Side-chain chemistry at the interface of a nanobody and a nucleic acid-binding protein

The target, a nucleic acid-binding protein or one domain of it, had the sequence: MSDLKVVSNAGPLISLSSINQLNLLKLLFGTVFIPQAVYREVVILGDNRPGQTEVLKADWIRQLNVGSTAMSRLMLDKLDEGESESIVLASDLNADYIILDEKLARRKAKRIGLSVVGTLGIFLMAKKADHIQDVASLLADLEKTPFRMDNRIRLKILEKAGE

The starting binder, a nanobody of 121 residues, had the sequence: QVQLQESGGGLVQAGGSLRLSCAASGRIFDIIEMGWYRQAPGKERELVATILSDGYTEYADSVRGRFTIARDNAKNTVYLQMNSLNPEDTAVYYCNADLFNLKRYLYVDYWGQGTQVTVSS

This is the structural model for those sequences.
Amino acid sequence: MSDLKVVSNAGPLISLSSINQLNLLKLLFGTVFIPQAVYREVVILGDNRPGQTEVLKADWIRQLNVGSTAMSRLMLDKLDEGESESIVLASDLNADYIILDEKLARRKAKRIGLSVVGTLGIFLMAKKADHIQDVASLLADLEKTPFRMDNRIRLKILEKAGE
Amino acid sequence: QVQLQESGGGLVQAGGSLRLSCAASGRIFDIIEMGWYRQAPGKERELVATILSDGYTEYADSVRGRFTIARDNAKNTVYLQMNSLNPEDTAVYYCNADLFNLKRYLYVDYWGQGTQVTVSS
């Protein structure tokens, strides 16, 4: 199985949980790491929102602490705590992937050399690995959530998926 | 694998206008967004404006109402019309193409070399 090192921000966990697909991360990556700020946001302060129960129950999601010095430099770009800690953690681990959907966080991660995958990329990975059959169905489910999807990206995703 | 060619920078007096152009070539099918960023001396590169292939635009608050981004899809060229320029707009302006790499399932950026815009008071 995979020995990949993968870090996720809160957004992708919430989005995948909203459509009952958090398990795709386990199937693709085995273990996913999150920093304390992400765990606090999704589980501790979750207030019955999507992701709270799912992440709490996921023994394959591991919480790790991050160093404070790198955190202060990242906070200068106005990233939220979860985004900043996720990027620092991914850098500290030499992670194979960081899962981020927010554009500013995505840009920052790319500038320090991290490989950034988003929620929509997770669907393509899952289809290629035969964990799902129908990306179009997942996109339709995601459209029913607050997740914002660019229609042009949606079309490219479907084309790549052969749908 | 994408090449970006910028033009249109220069020196202009406060209150004036400039129009920047950025032509994309190469493997352009994967481009999902093009835009302009700028970097003033001693500052980090910041977003100015972006445009999707369907014409959807976003602007930084500091330029909203003064700058307009437009796209010519037939030429794969993006334009930034900059009106009512002030000295704080002085910076190197960079064209950016954001791609979703369909083979790696990753977001990838390409950048131009930059074009200097200088606004004198």
């Amino acid at each position: 199985m995979s020995d990949l090192k993968v870090v996720s921000n809160a957004g992708p966990l919430i989005s995948l949980s909203s459509i009952n697909q958090l398990n795709l991360l386990k199937l693709l990556f085995g273990t996913v790491f999150i920093p304390q700020a992400v765990y606090r946001e999704v589980v501790i302060l979750g207030d019955n929102r999507p992701g709270q129960t799912e992440v709490l129950k996921a023994d394959w999601i591991r919480q790790l602490n991050v160093g404070s010095t790198a955190m202060s430099r990242l906070m200068l770009d106005k990233l939220d705590e979860g985004e900043s800690e996720s990027i620092v953690l991914a850098s500290d681990l030499n992670a194979d992937y960081i899962i981020l959907d927010e554009k500013l966080a995505r840009r920052k991660a790319k500038r320090i050399g991290l490989s950034v995958v988003g929620t929509l990329g997770i669907f393509l990975m899952a289809k290629k690995a035969d964990h799902i059959q129908d990306v179009a169905s997942l996109l339709a489910d995601l459209e029913k959530t607050p997740f914002r999807m660019d229609n042009r990206i949606r079309l490219k995703i479907l084309e790549k998926a052969g749908e | 694998q994408v090449q970006l060619q910028e033009s249109g920078g220069g020196l202009v007096q406060a209150g004036g206008s400039l129009r920047l152009s950025c032509a994309a070539s190469g493997r352009i099918f994967d481009i999902i967004e093009m835009g302009w960023y700028r970097q003033a001396p001693g500052k980090e590169r910041e977003l100015v404006a972006t445009i999707l292939s369907d014409g959807y635009t976003e602007y930084a608050d500091s330029v909203r109402g003064r700058f307009t981004i437009a796209r010519d899809n037939a030429k794969n060229t993006v334009y930034l019309q900059m009106n009512s320029l002030n000295p704080e707009d002085t910076a190197v302006y960079y064209c950016n193409a954001d791609l979703f790499n369909l083979k790696r399932y990753l977001y990838v950026d390409y950048w131009g070399q930059g074009t200097q815009v200088t606004v004198s008071s």

The site on the target was largely helical and rich in positive charge, with Lys103, Arg106, Arg107 and Lys110 in one cluster and Arg152, Lys156 and Lys160 in another. It also included a nonpolar patch formed by Gly121, Leu124, Met125, Ile153 and Ile157, and a strand running from Ser115 to Val117. The starting nanobody met this surface mainly through CDR3, with further contacts from CDR1, CDR2 and the framework.

All structures and outcomes here were computed from a model's assessment of the interface, not measured. Residues are numbered sequentially along each chain rather than by an antibody scheme. Every mutation was in the binder, and each design was made from, and compared with, the running best.

Y107Q, in CDR3, gave a predicted loss. The binder's Tyr107 had rested against the target's Arg106 and formed a backbone-to-backbone hydrogen bond with its Val116. With glutamine, the complex could not be modelled reliably. The flat ring may have helped to hold this stretch of the loop against the target strand.

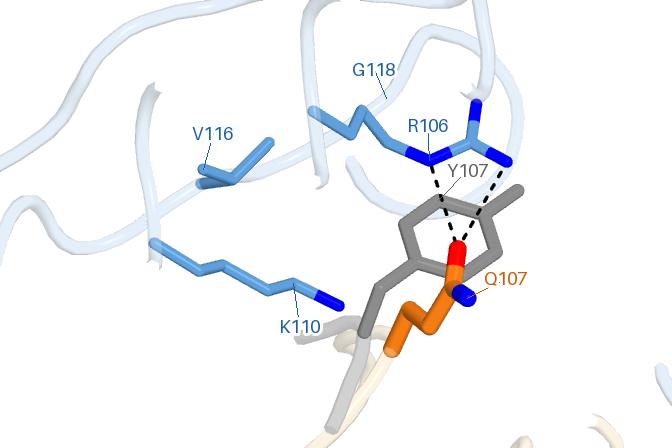
Y107Q beside the target's Arg106, Lys110, Val116 and Gly118, with the old side chain in gray, the new one in orange and target residues in blue. Throughout, dashed lines are the polar contacts of just the one model drawn; the description keeps to bonds found in a majority of the models.

K103E+Y105F, both in CDR3, was predicted to stabilize the complex and became the running best. The binder's Lys103 had lacked a lasting contact, whereas glutamate formed a salt bridge with the target's Lys160. Phe105 kept the tyrosine's contacts with the target's Leu124 and Met125 and added Gly121 and Lys128, while the binder's Phe29 settled against Lys156. Both the charge reversal and the less polar ring plausibly suited the surface, but their contributions could not be separated.

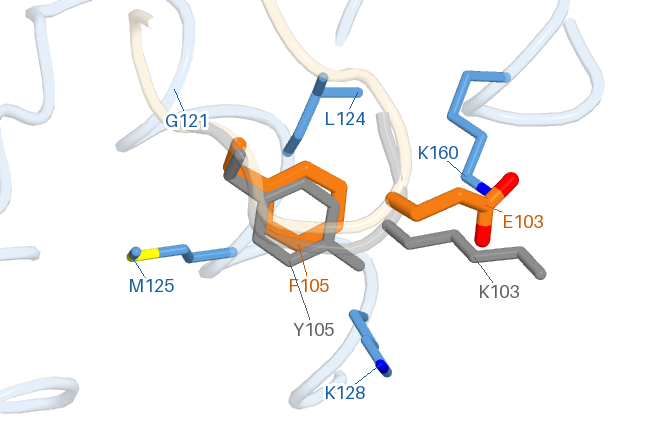
K103E+Y105F with the target's Gly121, Leu124, Met125, Lys128 and Lys160.

Y107W was inferior by the score. Tyrosine had lain against the target's Arg106 and Lys110 while pairing with the Val116 backbone, and tryptophan left the binding arrangement uncertain. Aromatic character alone therefore seemed insufficient, perhaps because the larger ring fitted poorly.

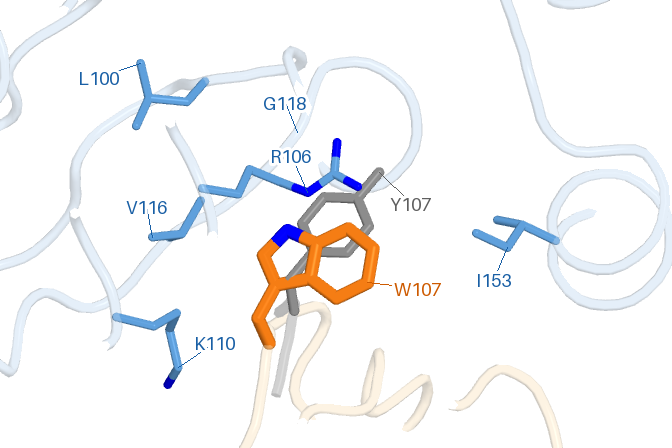
Y107W with the target's Arg106, Lys110, Val116 and Gly118.

Y56I, in CDR2, was predicted to be tolerated, with no clear change, and was not retained. The binder's Tyr56 had no persistent partner in the running best, and isoleucine only grazed the target's Arg148. Elsewhere, the binder's Asn96 gained a hydrogen bond to Arg107 and its Phe29 lost its packing against Lys156. The position appeared peripheral.

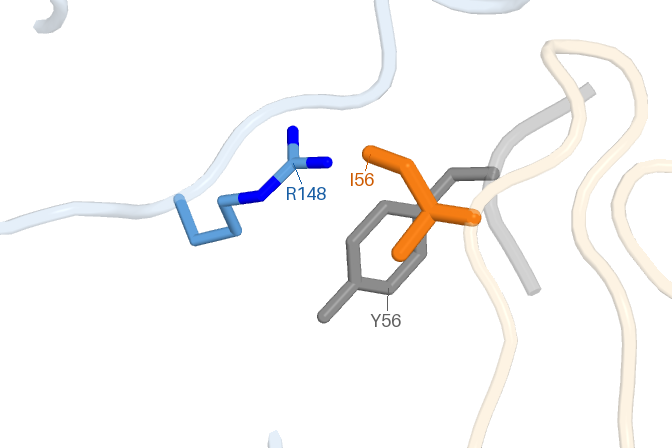
Y56I near the target's Arg148.

A large predicted loss followed D109L, in CDR3. The binder's Asp109 had lain against the target's Lys110 and formed a salt bridge with it. Leucine gave no dependable model of the complex, so the cause could only be inferred: a nonpolar side chain would have deprived the lysine of a charged partner.

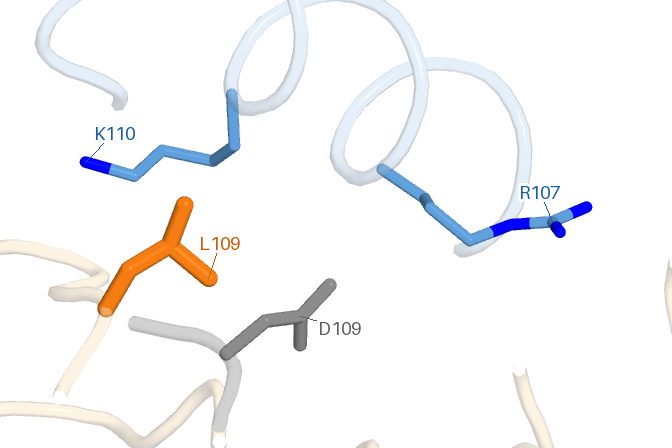
D109L with the target's Arg107 and Lys110.

F100V, also in CDR3, was predicted to be damaging. The binder's Phe100 had covered the target's Gly121, Leu124 and Ile157, and with valine the nanobody could not be placed with confidence. Glycine leaves a hollow on a helix surface that a ring can fill, and a short, branched side chain probably could not reach into it.

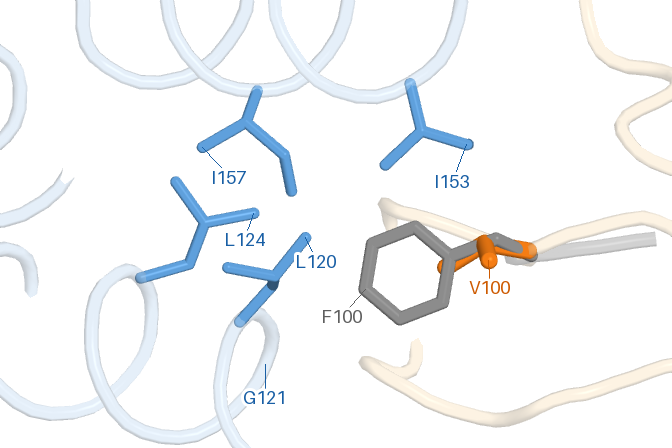
F100V with the target's Gly121, Leu124, Ile153 and Ile157.

L52E, in CDR2, brought a predicted gain and joined the running best. The binder's Leu52 had made no regular contact, but glutamate formed a salt bridge with the target's Lys103. Supplying another acid to this basic cluster apparently outweighed the loss of packing between the binder's Phe29 and the target's Lys156.

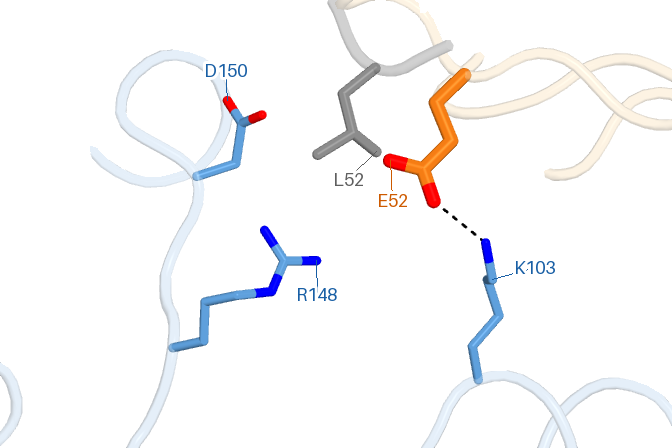
L52E with the target's Lys103, Arg148 and Asp150.

E58R, in the same loop, was predicted to destabilize the complex. The binder's Glu58 had formed salt bridges with the target's Lys103 and Arg107, whereas arginine put a positive charge beside Lys103. The binder's Arg71 also came close to the target's Arg152. Replacing attraction with repulsion was the likely cause.

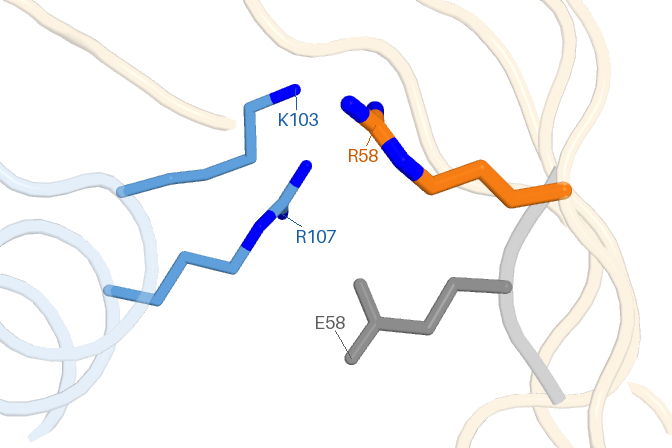
E58R with the target's Lys103 and Arg107.

The CDR3 pair F100I+Y107F was inferior by the score. Ile100 gave up the ring's contacts with the target's Gly121, Leu124 and Ile157 and merely brushed Ile153. Phe107 preserved the tyrosine's packing against Arg106 and Val116 and the backbone hydrogen bond, and also reached Lys110 and Gly118. Other binder residues gained contacts, although Glu58 lost its salt bridge to the target's Arg107. The vacated nonpolar patch was the likelier cause, in keeping with F100V, but Y107F was not examined alone.

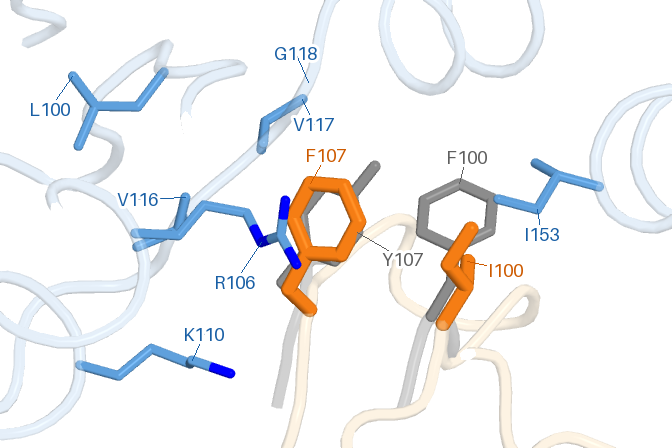
F100I+Y107F with the target's Arg106, Lys110, Val116, Gly118 and Ile153.

S53Y+D54I, in CDR2, was predicted to be advantageous and became the running best. The binder's Ser53 had hydrogen-bonded to the target's Arg152, and tyrosine lay against that arginine instead. The binder's Asp54 had sat close to the like-charged Asp150 of the target, which isoleucine only skimmed. The binder's Phe29 lost its backbone hydrogen bond to Lys156. The benefit could have come from the ring, from relief of repulsion, or from both.

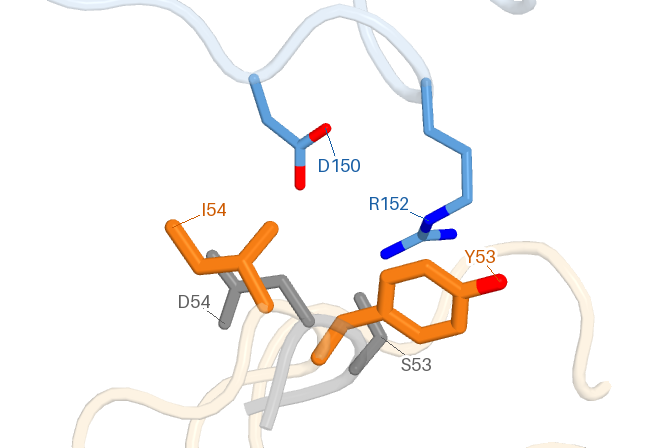
S53Y+D54I with the target's Asp150 and Arg152.

E33Q, in CDR1, produced a predicted loss. The binder's Glu33 had formed salt bridges with the target's Lys103 and Arg107, and glutamine managed only a hydrogen bond to Arg107. Because the two side chains are nearly identical in shape, the result pointed to the charge itself.

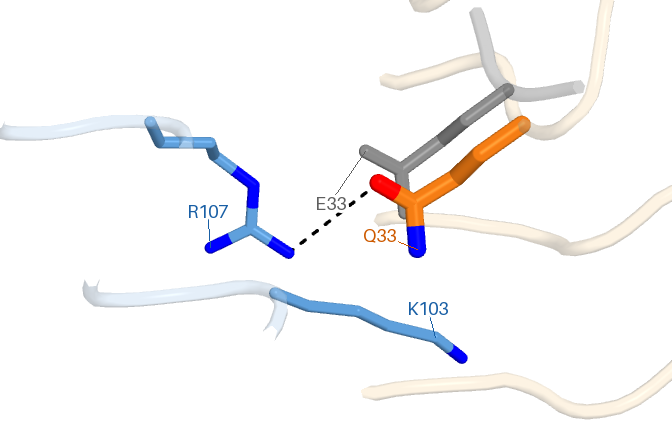
E33Q with the target's Lys103 and Arg107.

E33L was predicted to destabilize the complex. Leucine rested against the target's Arg107 but could form neither of the glutamate's salt bridges. Nonpolar contact, like a neutral hydrogen bond, seemed a poor substitute for an acid here.

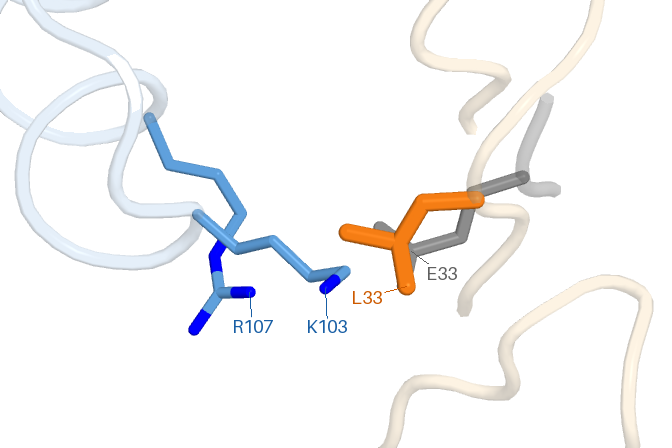
E33L with the target's Lys103 and Arg107.

D30T, in CDR1, was superior by the score and was carried forward. The binder's Asp30 had made only glancing contact with the target's Arg152 and Lys156, whereas threonine nestled against Ile153 and Lys156. The binder's Tyr107 lost its packing against Val116. An acid near basic residues was thus not automatically useful: this one had formed no salt bridge, and threonine's methyl group probably better suited the isoleucine and the lysine's hydrocarbon stem.

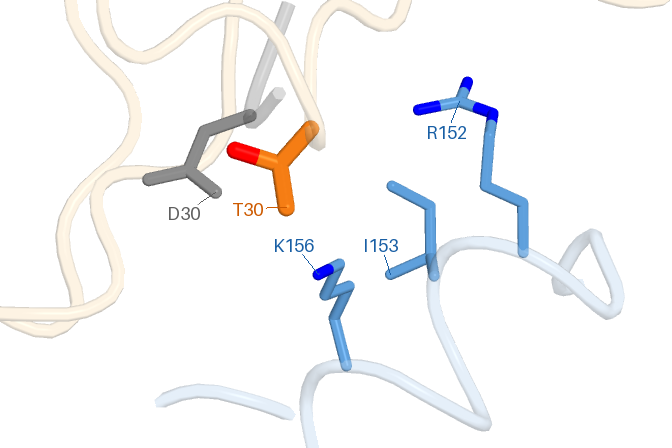
D30T with the target's Arg152, Ile153 and Lys156.

V108L, in CDR3, left the prediction essentially unchanged, and the running best kept its valine. Both side chains made only marginal contact with the target's Lys110, so the extra carbon apparently had little to act on.

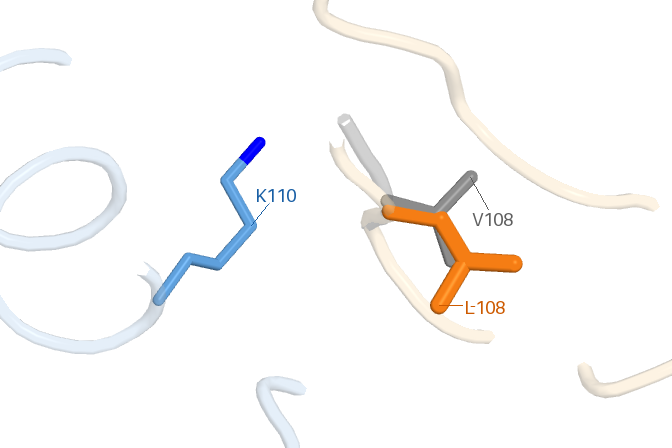
V108L near the target's Lys110.

Y107D was predicted to be severely damaging. Aspartate replaced the ring's packing against the target's Arg106 with a salt bridge, touched Lys110 and kept the backbone hydrogen bond to Val116. These local contacts did not explain the outcome. In CDR1, however, the binder's Phe29 and Ile31 lost their backbone hydrogen bonds to the target's Arg152, and Phe29 left Lys156. Together with the glutamine and tryptophan variants, this suggested that a ring of tyrosine's size helped to seat the whole nanobody.

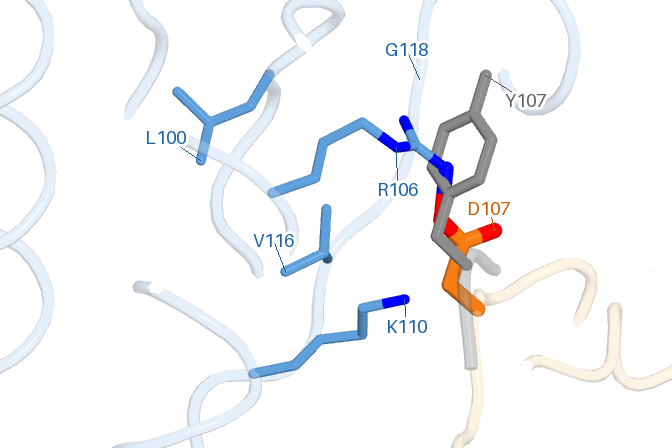
Y107D with the target's Arg106, Lys110, Val116 and Gly118.

L102A+D109S, in CDR3, led to a predicted loss. The binder's Leu102 had lain against the target's Lys156 and Ile157, and alanine reached only Lys156. Ser109 still touched the target's Lys110 but lacked the aspartate's salt bridge. Contacts around the target's Arg152, Ile153 and Lys156 also rearranged, with both gains and losses. Either mutation could have been responsible, although the missing acid was consistent with D109L.

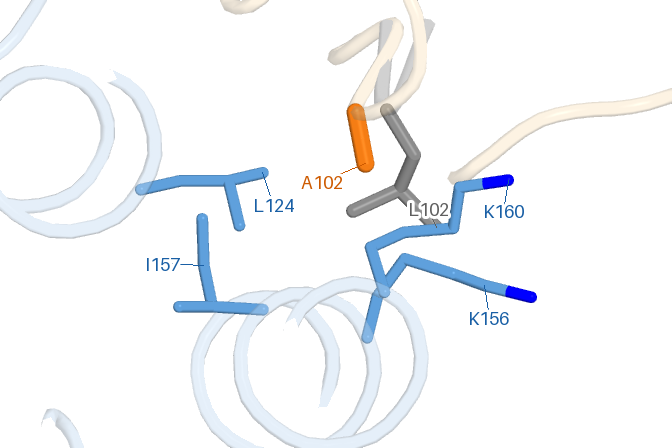
L102A with the target's Leu124, Lys156, Ile157 and Lys160.

D98E, in CDR3, was predicted to stabilize the complex and became the running best. Glutamate kept the aspartate's salt bridges with the target's Arg106 and Lys110 and additionally packed against Lys110. The extra methylene group probably allowed a closer fit without sacrificing charge.

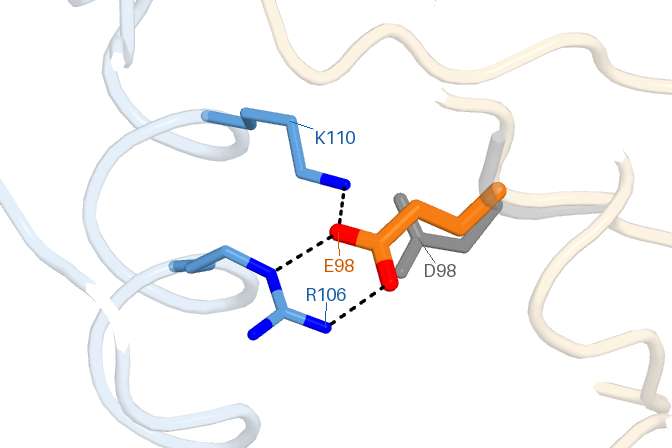
D98E with the target's Arg106 and Lys110.

The best design overall carried D30T+L52E+S53Y+D54I+D98E+K103E+Y105F. It was far superior to the starting nanobody by the score, and its interface was predicted with confidence. Its sequence was: QVQLQESGGGLVQAGGSLRLSCAASGRIFTIIEMGWYRQAPGKERELVATIEYIGYTEYADSVRGRFTIARDNAKNTVYLQMNSLNPEDTAVYYCNAELFNLERFLYVDYWGQGTQVTVSS

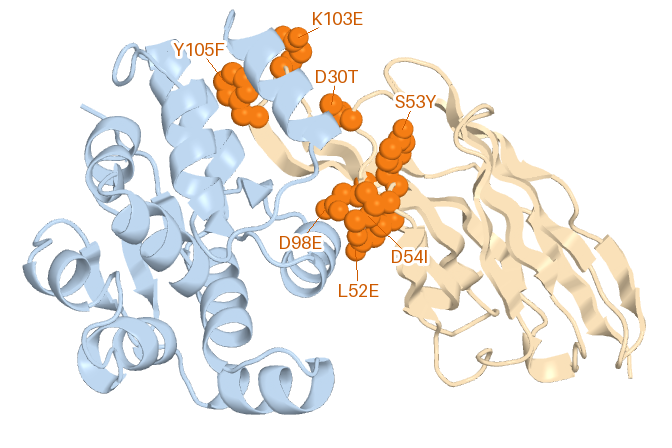
The final complex, with the target in pale blue, the binder in pale orange and the side chains that differ from the start as orange spheres.

The predictions favored a binder that answered the target's basic residues with well-placed acids. Binder Glu33, Glu52 and Glu58 faced the target's Lys103, with Glu33 and Glu58 also reaching Arg107. Binder Glu98 and Asp109 engaged the target's Lys110, with Glu98 also reaching Arg106, and binder Glu103 met Lys160. Nonpolar and aromatic side chains carried most of the remaining interface: binder Phe100 and Phe105 covered the patch around the target's Gly121 and Leu124, Leu102 lay beside Lys156, and Leu106 and Tyr107 ran along the strand at Val116. At the target's Arg152 and Ile153, the favored design offered Tyr53, Thr30 and the CDR1 backbone, with no acid at binder position 54 beside Asp150.

The predictions disfavored neutral side chains at binder positions 33 and 109, a positive charge at 58, a smaller aliphatic residue at 100, and glutamine, aspartate or tryptophan at 107, while the substitutions tried at 56 and 108 made little difference. Negative charge was favored where it formed a salt bridge without displacing a well-seated ring.